Designing an antibody against an archaeal DUF4258 protein

The target is a DUF4258 domain-containing protein from an uncultured archaeon, or possibly one domain of it.

Target sequence: MKIIFTNHAKVKFKILERHGFKITEDHIKETVENPASKTHGRKDRLIMQRPFDDTHMLRVICEVESNDNVKVIMFYPARRDRYEN

The site includes a helical stretch from N7 to H19, a loop at G20 and F21, and strands that present R42, R45, H56, R59 and I73 through R79. It mixes basic side chains with hydrophobic and aromatic ones. The binder is an antibody Fv.

Starting design: VH: QVQLVQSGAEVKKPGSSVKVSCKASGGNFRNYLISWVRQAPGQGLEWMGGIIVIADTANYAQKFQGRVTITADESTSTAYMELSSLRSEDTAVYYCARENIGDDDYSDPLDGHPDIWGQGTTVTVSS VL: QSALTQPASVSASPGQSITISCTGTSSDIGRDNFVSWYQQHPGKAPKLLIFDVSKRPSGVSHRFSGSKSGNTASLTISGLQAEDEADYYCSSFDSKVEVVFGTGTKVTVL

A model of the two together, with the target as the first chain:
């Protein structure tokens, strides 16, 4: 399984760090490979999430390509009290 | 159709504070990064900071650190920017802009950039 | 932190093409591909024209195109029309990952 990041996704790491979220590619890979929750979104996209810190979930929106590559479309931290259940 | 509607023009005295509102409609506000950008008369655009609504976490340009507070209220779909210790050089039009960082409005690969702007709020600081 | 440098004004006749430069440093424009361009008509909010150097949002005319070489980004407007008369701003991120705008370019259609 290969995880592919768009240029826009790569910018997200910098933007989120500026907002105090040191989210790395490894955090994304852990969430994709070992999600605490996995649901289906629009356009055959998967929404995978995993606790990130005491107050936030990491949510990853991705597409699984025909060659089993996982393309990360979007990711962001979300409040656990609104997203964990 | 997503819209951002800002509060009306304000006239303020030096040393006071102003709080500008930015109400979102037509989409899912919690999925937004709301940025604040100002433009002094005859001048260019200047970024002040932004807030990731779903994370309830704001960040500020270094120039404004300590004077600006950016907040969001999910129950009213409204973001706020408060600028304190006002001076005459703070006279400007203040814009909010959204970037959709969530999954519910995703229809194109336009990610990570402000694509919807409010109409602007004129703040005049004078004695 | 210094704004990105743009020419103050550019003018051309209808149907001609113009190019607006946006010059920064290796710490912003030259660092990565996060360059945007905005159009602003008088009294109006900015409108996003180009993101990620060369990508157009849905609904933006293909007459607008963007590129980058080294520390300089460029916006090209082909087939210039009267409604293109506006101010144009580039933006990028600086070394502190703050948004930085260009100085702005007024486009006049003769």
């Amino acid at each position: 399984m290969k995880i592919i990041f768009t240029n826009h996704a790569k910018v997200k790491f910098k933007i989120l760090e500026r907002h105090g979220f040191k989210i790395t590619e490894d955090h994304i890979k852990e969430t994709v490979e070992n999600p605490a929750s996995k649901t289906h979104g629009r356009k055959d996209r998967l929404i995978m999430q995993r606790p990130f810190d005491d107050t936030h979930m990491l949510r990853v929106i991705c597409e699984v390509e025909s060659n089993d590559n996982v393309k990360v479309i979007m990711f962001y931290p979300a409040r656990r009290d609104r997203y964990e259940n | 159709q997503v819209q951002l509607v800002q509060s009306g023009a304000e006239v303020k005295k030096p040393g006071s504070s102003v709080k500008v509102s930015c109400k979102a409609s037509g989409g899912n506000f919690r999925n937004y990064l709301i940025s604040w950008v100002r433009q002094a008369p005859g001048q260019g655009l200047e970024w002040m900071g932004g807030i990731i609504v779903i994370a309830d976490t704001a960040n500020y340009a270094q120039k404004f650190q300590g004077r600006v507070t950016i907040t969001a209220d999910e129950s009213t779909s409204t973001a706020y920017m408060e600028l304190s210790s006002l001076r005459s050089e703070d006279t400007a039009v203040y814009y909010c802009a959204r970037e959709n960082i969530g999954d519910d409005d995703y229809s194109d690969p336009l990610d990570g950039h402000p694509d919807i702007w409010g109409q602007g709020t004129t703040v005049t600081v004078s004695s | 932190q210094s704004a990105l440098t743009q020419p103050a004004s550019v003018s051309a006749s209808p149907g001609q093409s113009i190019t607006i430069s946006c010059t920064g440093t290796s710490s912003d424009i030259g660092r990565d591909n996060f360059v945007s361009w905005y159009q602003q008509h008088p009294g109006k909010a900015p409108k996003l024209l180009i993101f990620d150097v060369s990508k157009r949002p849905s609904g933006v005319s293909h007459r607008f195109s963007g590129s980058k070489s080294g520390n300089t980004a460029s916006l090209t407007i082909s087939g210039l029309q009267a409604e293109d008369e506006a101010d144009y701003y580039c933006s990028s991120f600086d070394s502190k990952v703050e948004v930085v705008f260009g100085t702005g370019t007024k486009v006049t259609v003769l």

Binder residues are marked VH or VL, and unmarked residues are the target's. Numbering runs sequentially along each chain and follows no antibody scheme. Every structure and change in binding described here is predicted, not measured. Each mutant is made from the best design so far and compared with it.

What does VH A55W/H113Q do? VH A55 rests against F21 and P77, with a backbone hydrogen bond to H56, while VH H113 has no lasting contact. The mutant is disfavored by the calculation, and no reliable pose emerges. Tryptophan may be too bulky here, though either mutation could be responsible.

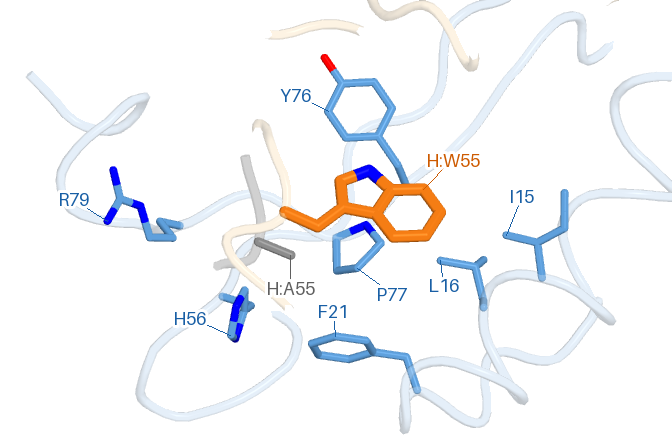
VH A55W near target F21, H56 and P77, with the old side chain gray, the new one orange and the target's residues blue. These views use one predicted model apiece and draw its polar contacts as dashes; the text counts only contacts that most of the models share.

Does VH D108T matter, at a CDR-H3 position that stays clear of the target? The calculation is indifferent. Threonine makes no steady contact either, and although a few contacts change elsewhere, this charge seems dispensable.

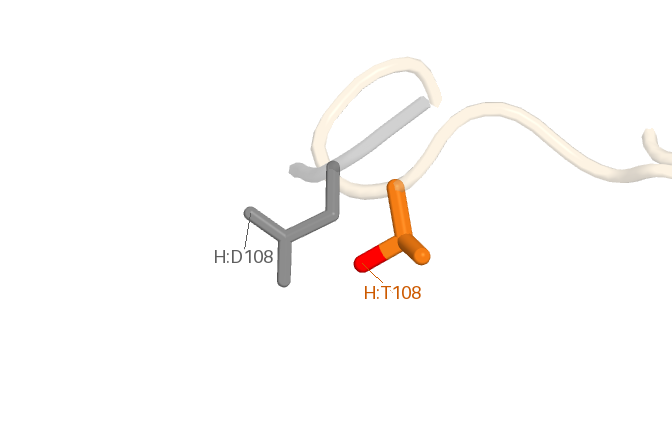
VH D108T, with no target residue near enough to draw.

How about VH N59I/G102L? VH N59 lies against R18 and H19, and VH G102 grazes Y76. The calculation disfavors the pair and cannot place it with confidence. Losing a polar group and crowding a glycine position are both plausible causes.

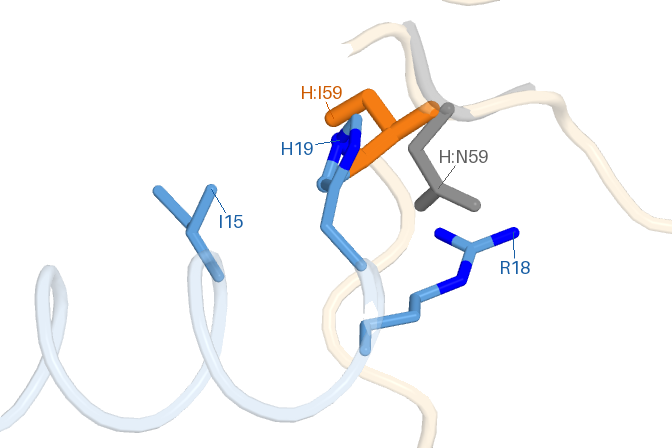
VH N59I beside target I15, R18 and H19.

What happens with VH G50N, where the glycine only brushes H19? This mutant is disfavored, and its pose is uncertain. There may be too little room for an asparagine side chain.

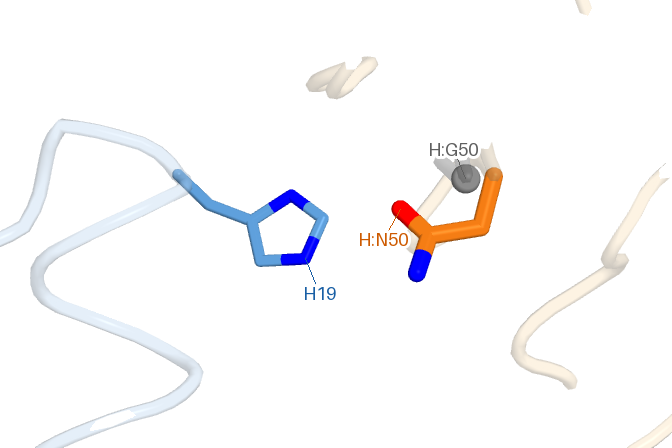
VH G50N beside target H19.

What comes of VH I54L with VL F93A? VH I54 contacts Y76, A78 and Y83 and forms a backbone hydrogen bond with R79, while VL F93 meets V11 and I15. The calculation has no real preference, so the starting design remains the best so far. In a shifted pose, the leucine keeps all those contacts except A78, and the alanine meets R18. Gains and losses may offset each other.

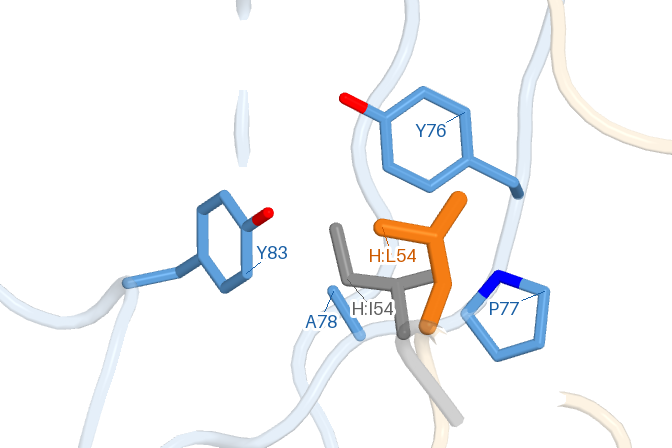
VH I54L near target Y76, P77, A78 and Y83.

How does VH A55K/Y106M fare? VH A55 sits by F21, P77 and H56, and VH Y106 leans on R45 and I73. The pair is strongly favored by the calculation and is carried forward. The pose shifts: lysine lies along G20 and F21, while methionine contacts M74 and hydrogen-bonds to R45 through its backbone. VH I52 and I54 also reach F21, and VH I54 gains a backbone hydrogen bond to H56 as it leaves Y76 and Y83. Flexible side chains may allow this seating, but neither mutation can be credited alone.

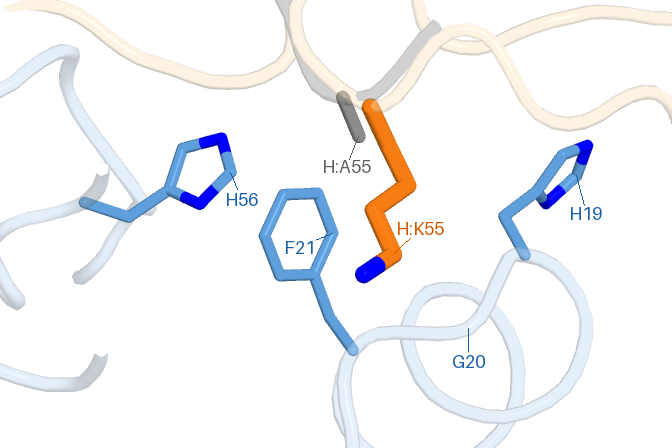
VH A55K near target H19, G20, F21 and H56, with the old binder laid onto the new pose.

What about VH L110F/G112S? Both original residues skim H8, and the glycine also skims I15. The calculation strongly disfavors the mutant. Neither new residue holds a contact. Such light contacts hardly explain the drop, which might reflect an altered CDR-H3 shape.

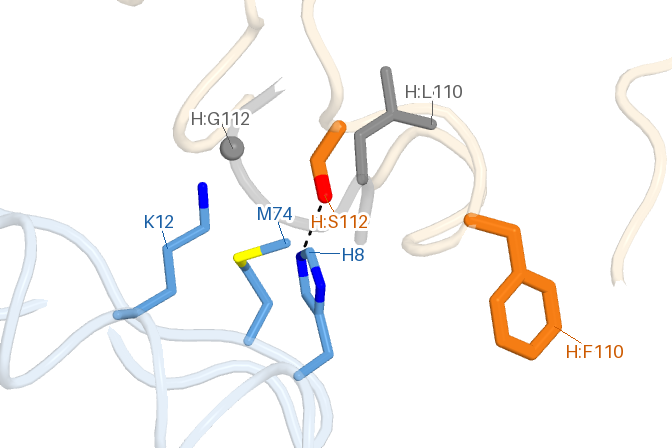
VH L110F/G112S near target H8, K12 and M74, with the old binder laid onto the new pose.

What follows from VH K55P with VL F34L? VH K55 rests on G20 and F21, and VL F34 covers V11 and I15. This combination is heavily disfavored and yields no dependable pose. Proline may distort CDR-H2, or leucine may cover the helix less well than the aromatic ring.

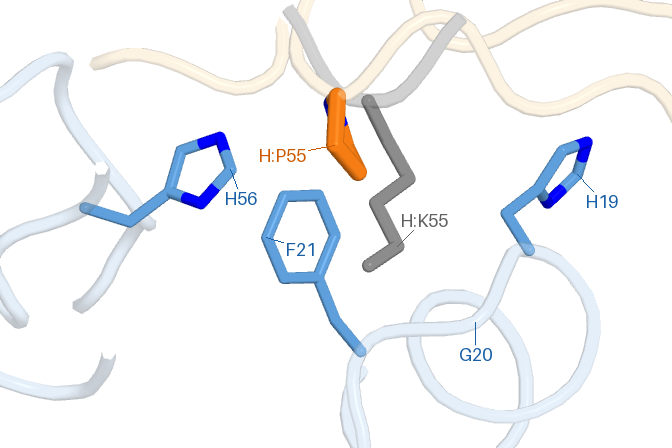
VH K55P near target H19, G20, F21 and H56, with the mutant laid onto the earlier design's pose.

How does VH D103L do, where the aspartate lightly touches I61, M74 and Y76? Despite these hydrophobic neighbors, the calculation disfavors it by a wide margin and finds no convincing pose. The larger side chain may not fit, or aspartate may help shape the loop.

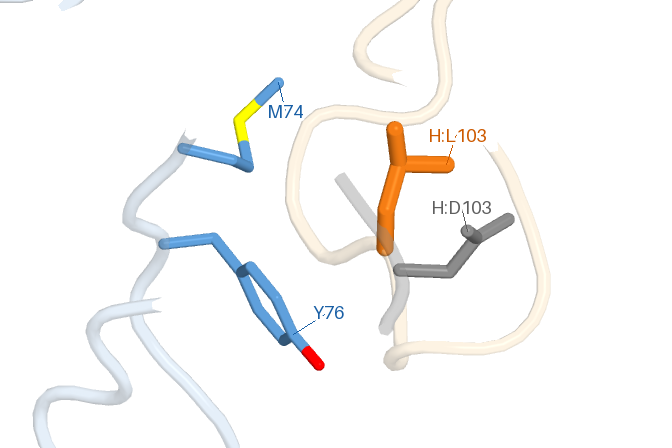
VH D103L beside target M74 and Y76.

What is the effect of VH D105N, at a residue that forms a salt bridge with R42? The calculation rates it about level, and it is not kept. Asparagine still lies against R42, suggesting that a similarly sized polar group can stand in for the charge.

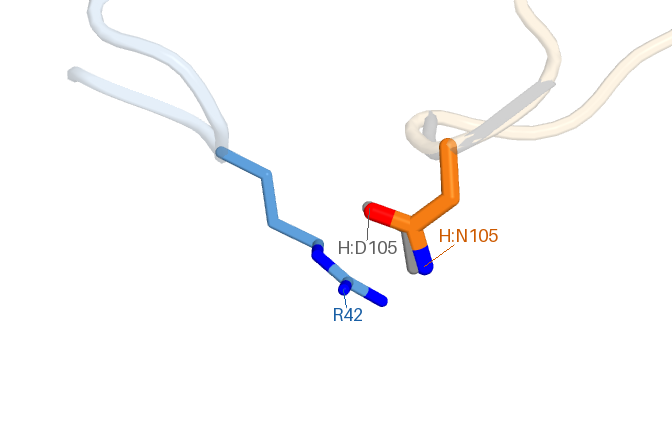
VH D105N beside target R42.

And VH D103E, which lengthens the acid next to I61, M74 and Y76? It is strongly disfavored, with no trustworthy pose. Charge alone is evidently not enough. Together with the leucine result, this suggests that aspartate's short, polar shape matters.

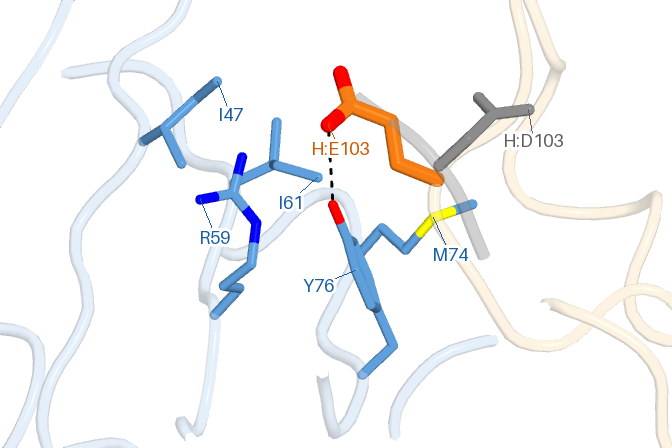
VH D103E near target I47, R59, I61, M74 and Y76.

What does VH L33V change, where leucine makes only glancing contact with I15 and H19? The calculation favors it, making it the best design so far. Valine settles against H19, and VH D111 gains a hydrogen bond to H8 and contact with K12, although VH N59 loses its packing on H19 and VL V97 leaves K14. The shorter side chain may let the helix seat more snugly.

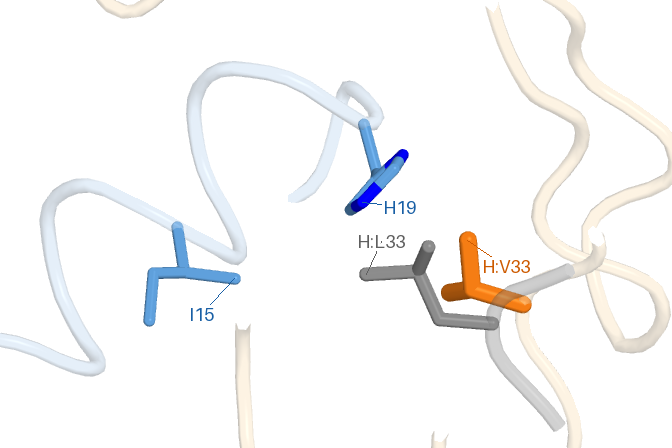
VH L33V beside target I15 and H19.

How does VL R31Y turn out, given that the arginine sits near the likewise positive K14? It is disfavored by the calculation. Tyrosine scarcely reaches K14, and the salt bridge from VH D105 to R42 disappears while polar contacts form elsewhere. These changes offer no clear explanation.

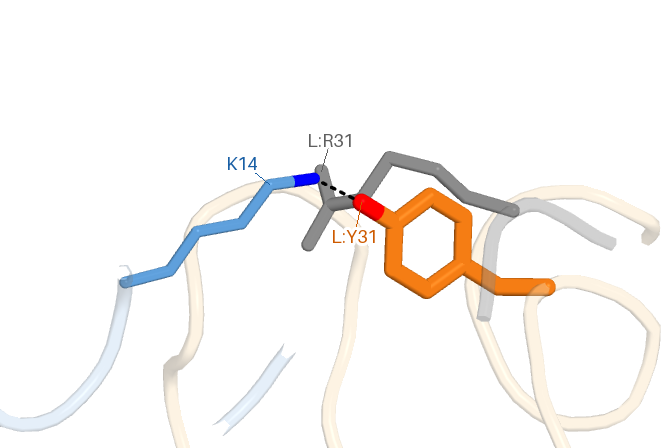
VL R31Y beside target K14.

What about VH D105Y with VL F93Y? VH D105 pairs with R42, and VL F93 now contacts I15 and R18. The calculation strongly disfavors this mutant. The pose moves, with VH Y105 meeting G41, I47 and the backbone of R42, and VL Y93 keeping only I15. VH V33 loses H19, and VH I54 loses F21. Added bulk may displace the binder, though the two mutations cannot be separated.

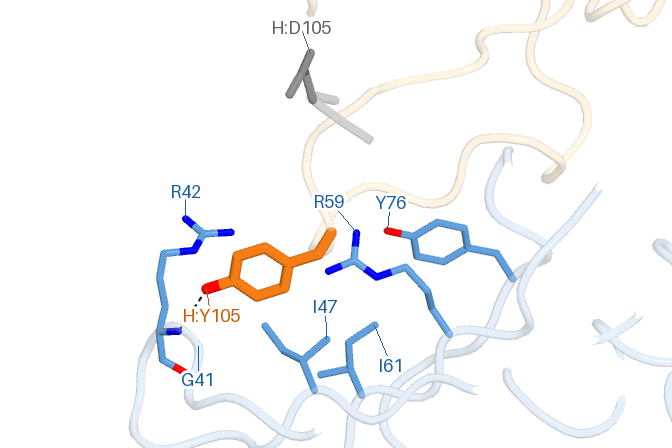
VH D105Y near target G41, R42, I47 and R59, with the old binder laid onto the new pose.

What does VH G102Y bring to a position just within reach of M74 and Y76? The mutant is sharply disfavored. Tyrosine hydrogen-bonds to H56 and lies against H56 and R79, but the pose shifts and VH I54 loses its hold on F21 and H56. The ring seems to make its contacts at the expense of CDR-H2.

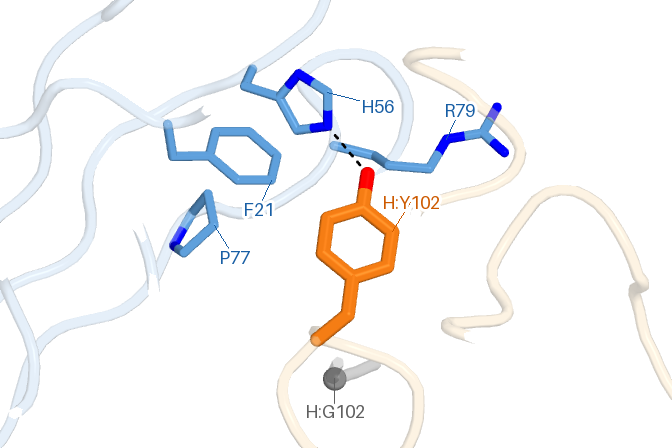
VH G102Y near target F21, H56, P77 and R79, with the old binder laid onto the new pose.

How does VH T57N with VL F93L compare? VH T57 grazes H19, and VL F93 lies against I15 and R18. The pair is favored by the calculation and is kept. Asparagine hydrogen-bonds to the backbone of H19, leucine retains I15, and VL V97 regains K14. The new hydrogen bond and a trimmer hydrophobic side chain could each contribute.

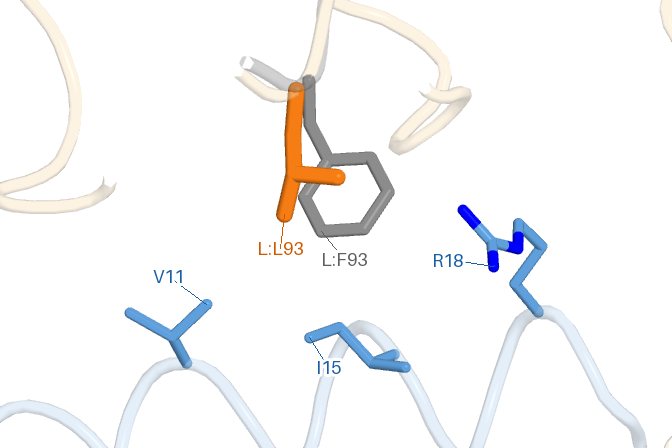
VL F93L near target V11, I15 and R18.

The best design overall carries VH L33V/A55K/T57N/Y106M and VL F93L. The calculation strongly favors it over the start and models its interface with confidence.

Final design: VH: QVQLVQSGAEVKKPGSSVKVSCKASGGNFRNYVISWVRQAPGQGLEWMGGIIVIKDNANYAQKFQGRVTITADESTSTAYMELSSLRSEDTAVYYCARENIGDDDMSDPLDGHPDIWGQGTTVTVSS VL: QSALTQPASVSASPGQSITISCTGTSSDIGRDNFVSWYQQHPGKAPKLLIFDVSKRPSGVSHRFSGSKSGNTASLTISGLQAEDEADYYCSSLDSKVEVVFGTGTKVTVL

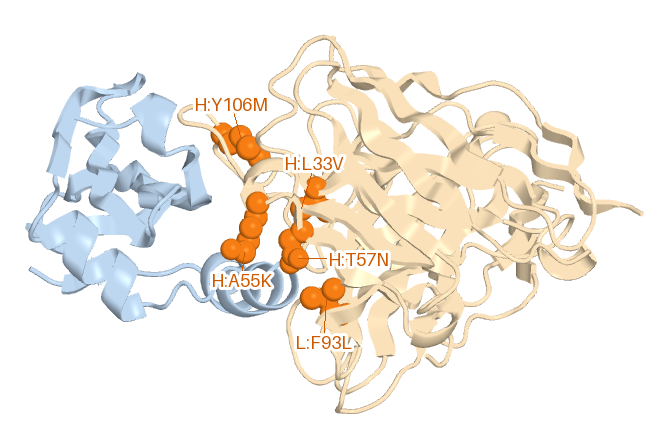
The final complex, with the target pale blue, the binder pale orange and side chains that differ from the start as orange spheres.

What, then, does this target want? Around H19 and F21, the predictions favor compact hydrophobic residues: valine at VH 33 and the existing isoleucines at VH 52 and 54, the latter also making backbone hydrogen bonds to H56 and R79. Flexible lysine and methionine at VH 55 and 106 are favored together, as are asparagine at VH 57 and leucine at VL 93. In the final model, VL F34, L93 and V97 cover the helix at V11 and I15. Acids meet the target's basic residues, with VL D32 at K14, VH D111 at K12, VH D104 at R59, VH E74 at R79 and VH D105 at R42, where asparagine serves about as well.

The predictions argue against enlarging VH G50 or G102 and against replacing VH D103 with leucine or glutamate. Tryptophan or proline at VH 55 and tyrosine at VH 105 are also suspect, though each appears only alongside another mutation. A light contact need not mean spare room, and removing an apparent charge clash, as at VL R31, need not improve predicted binding.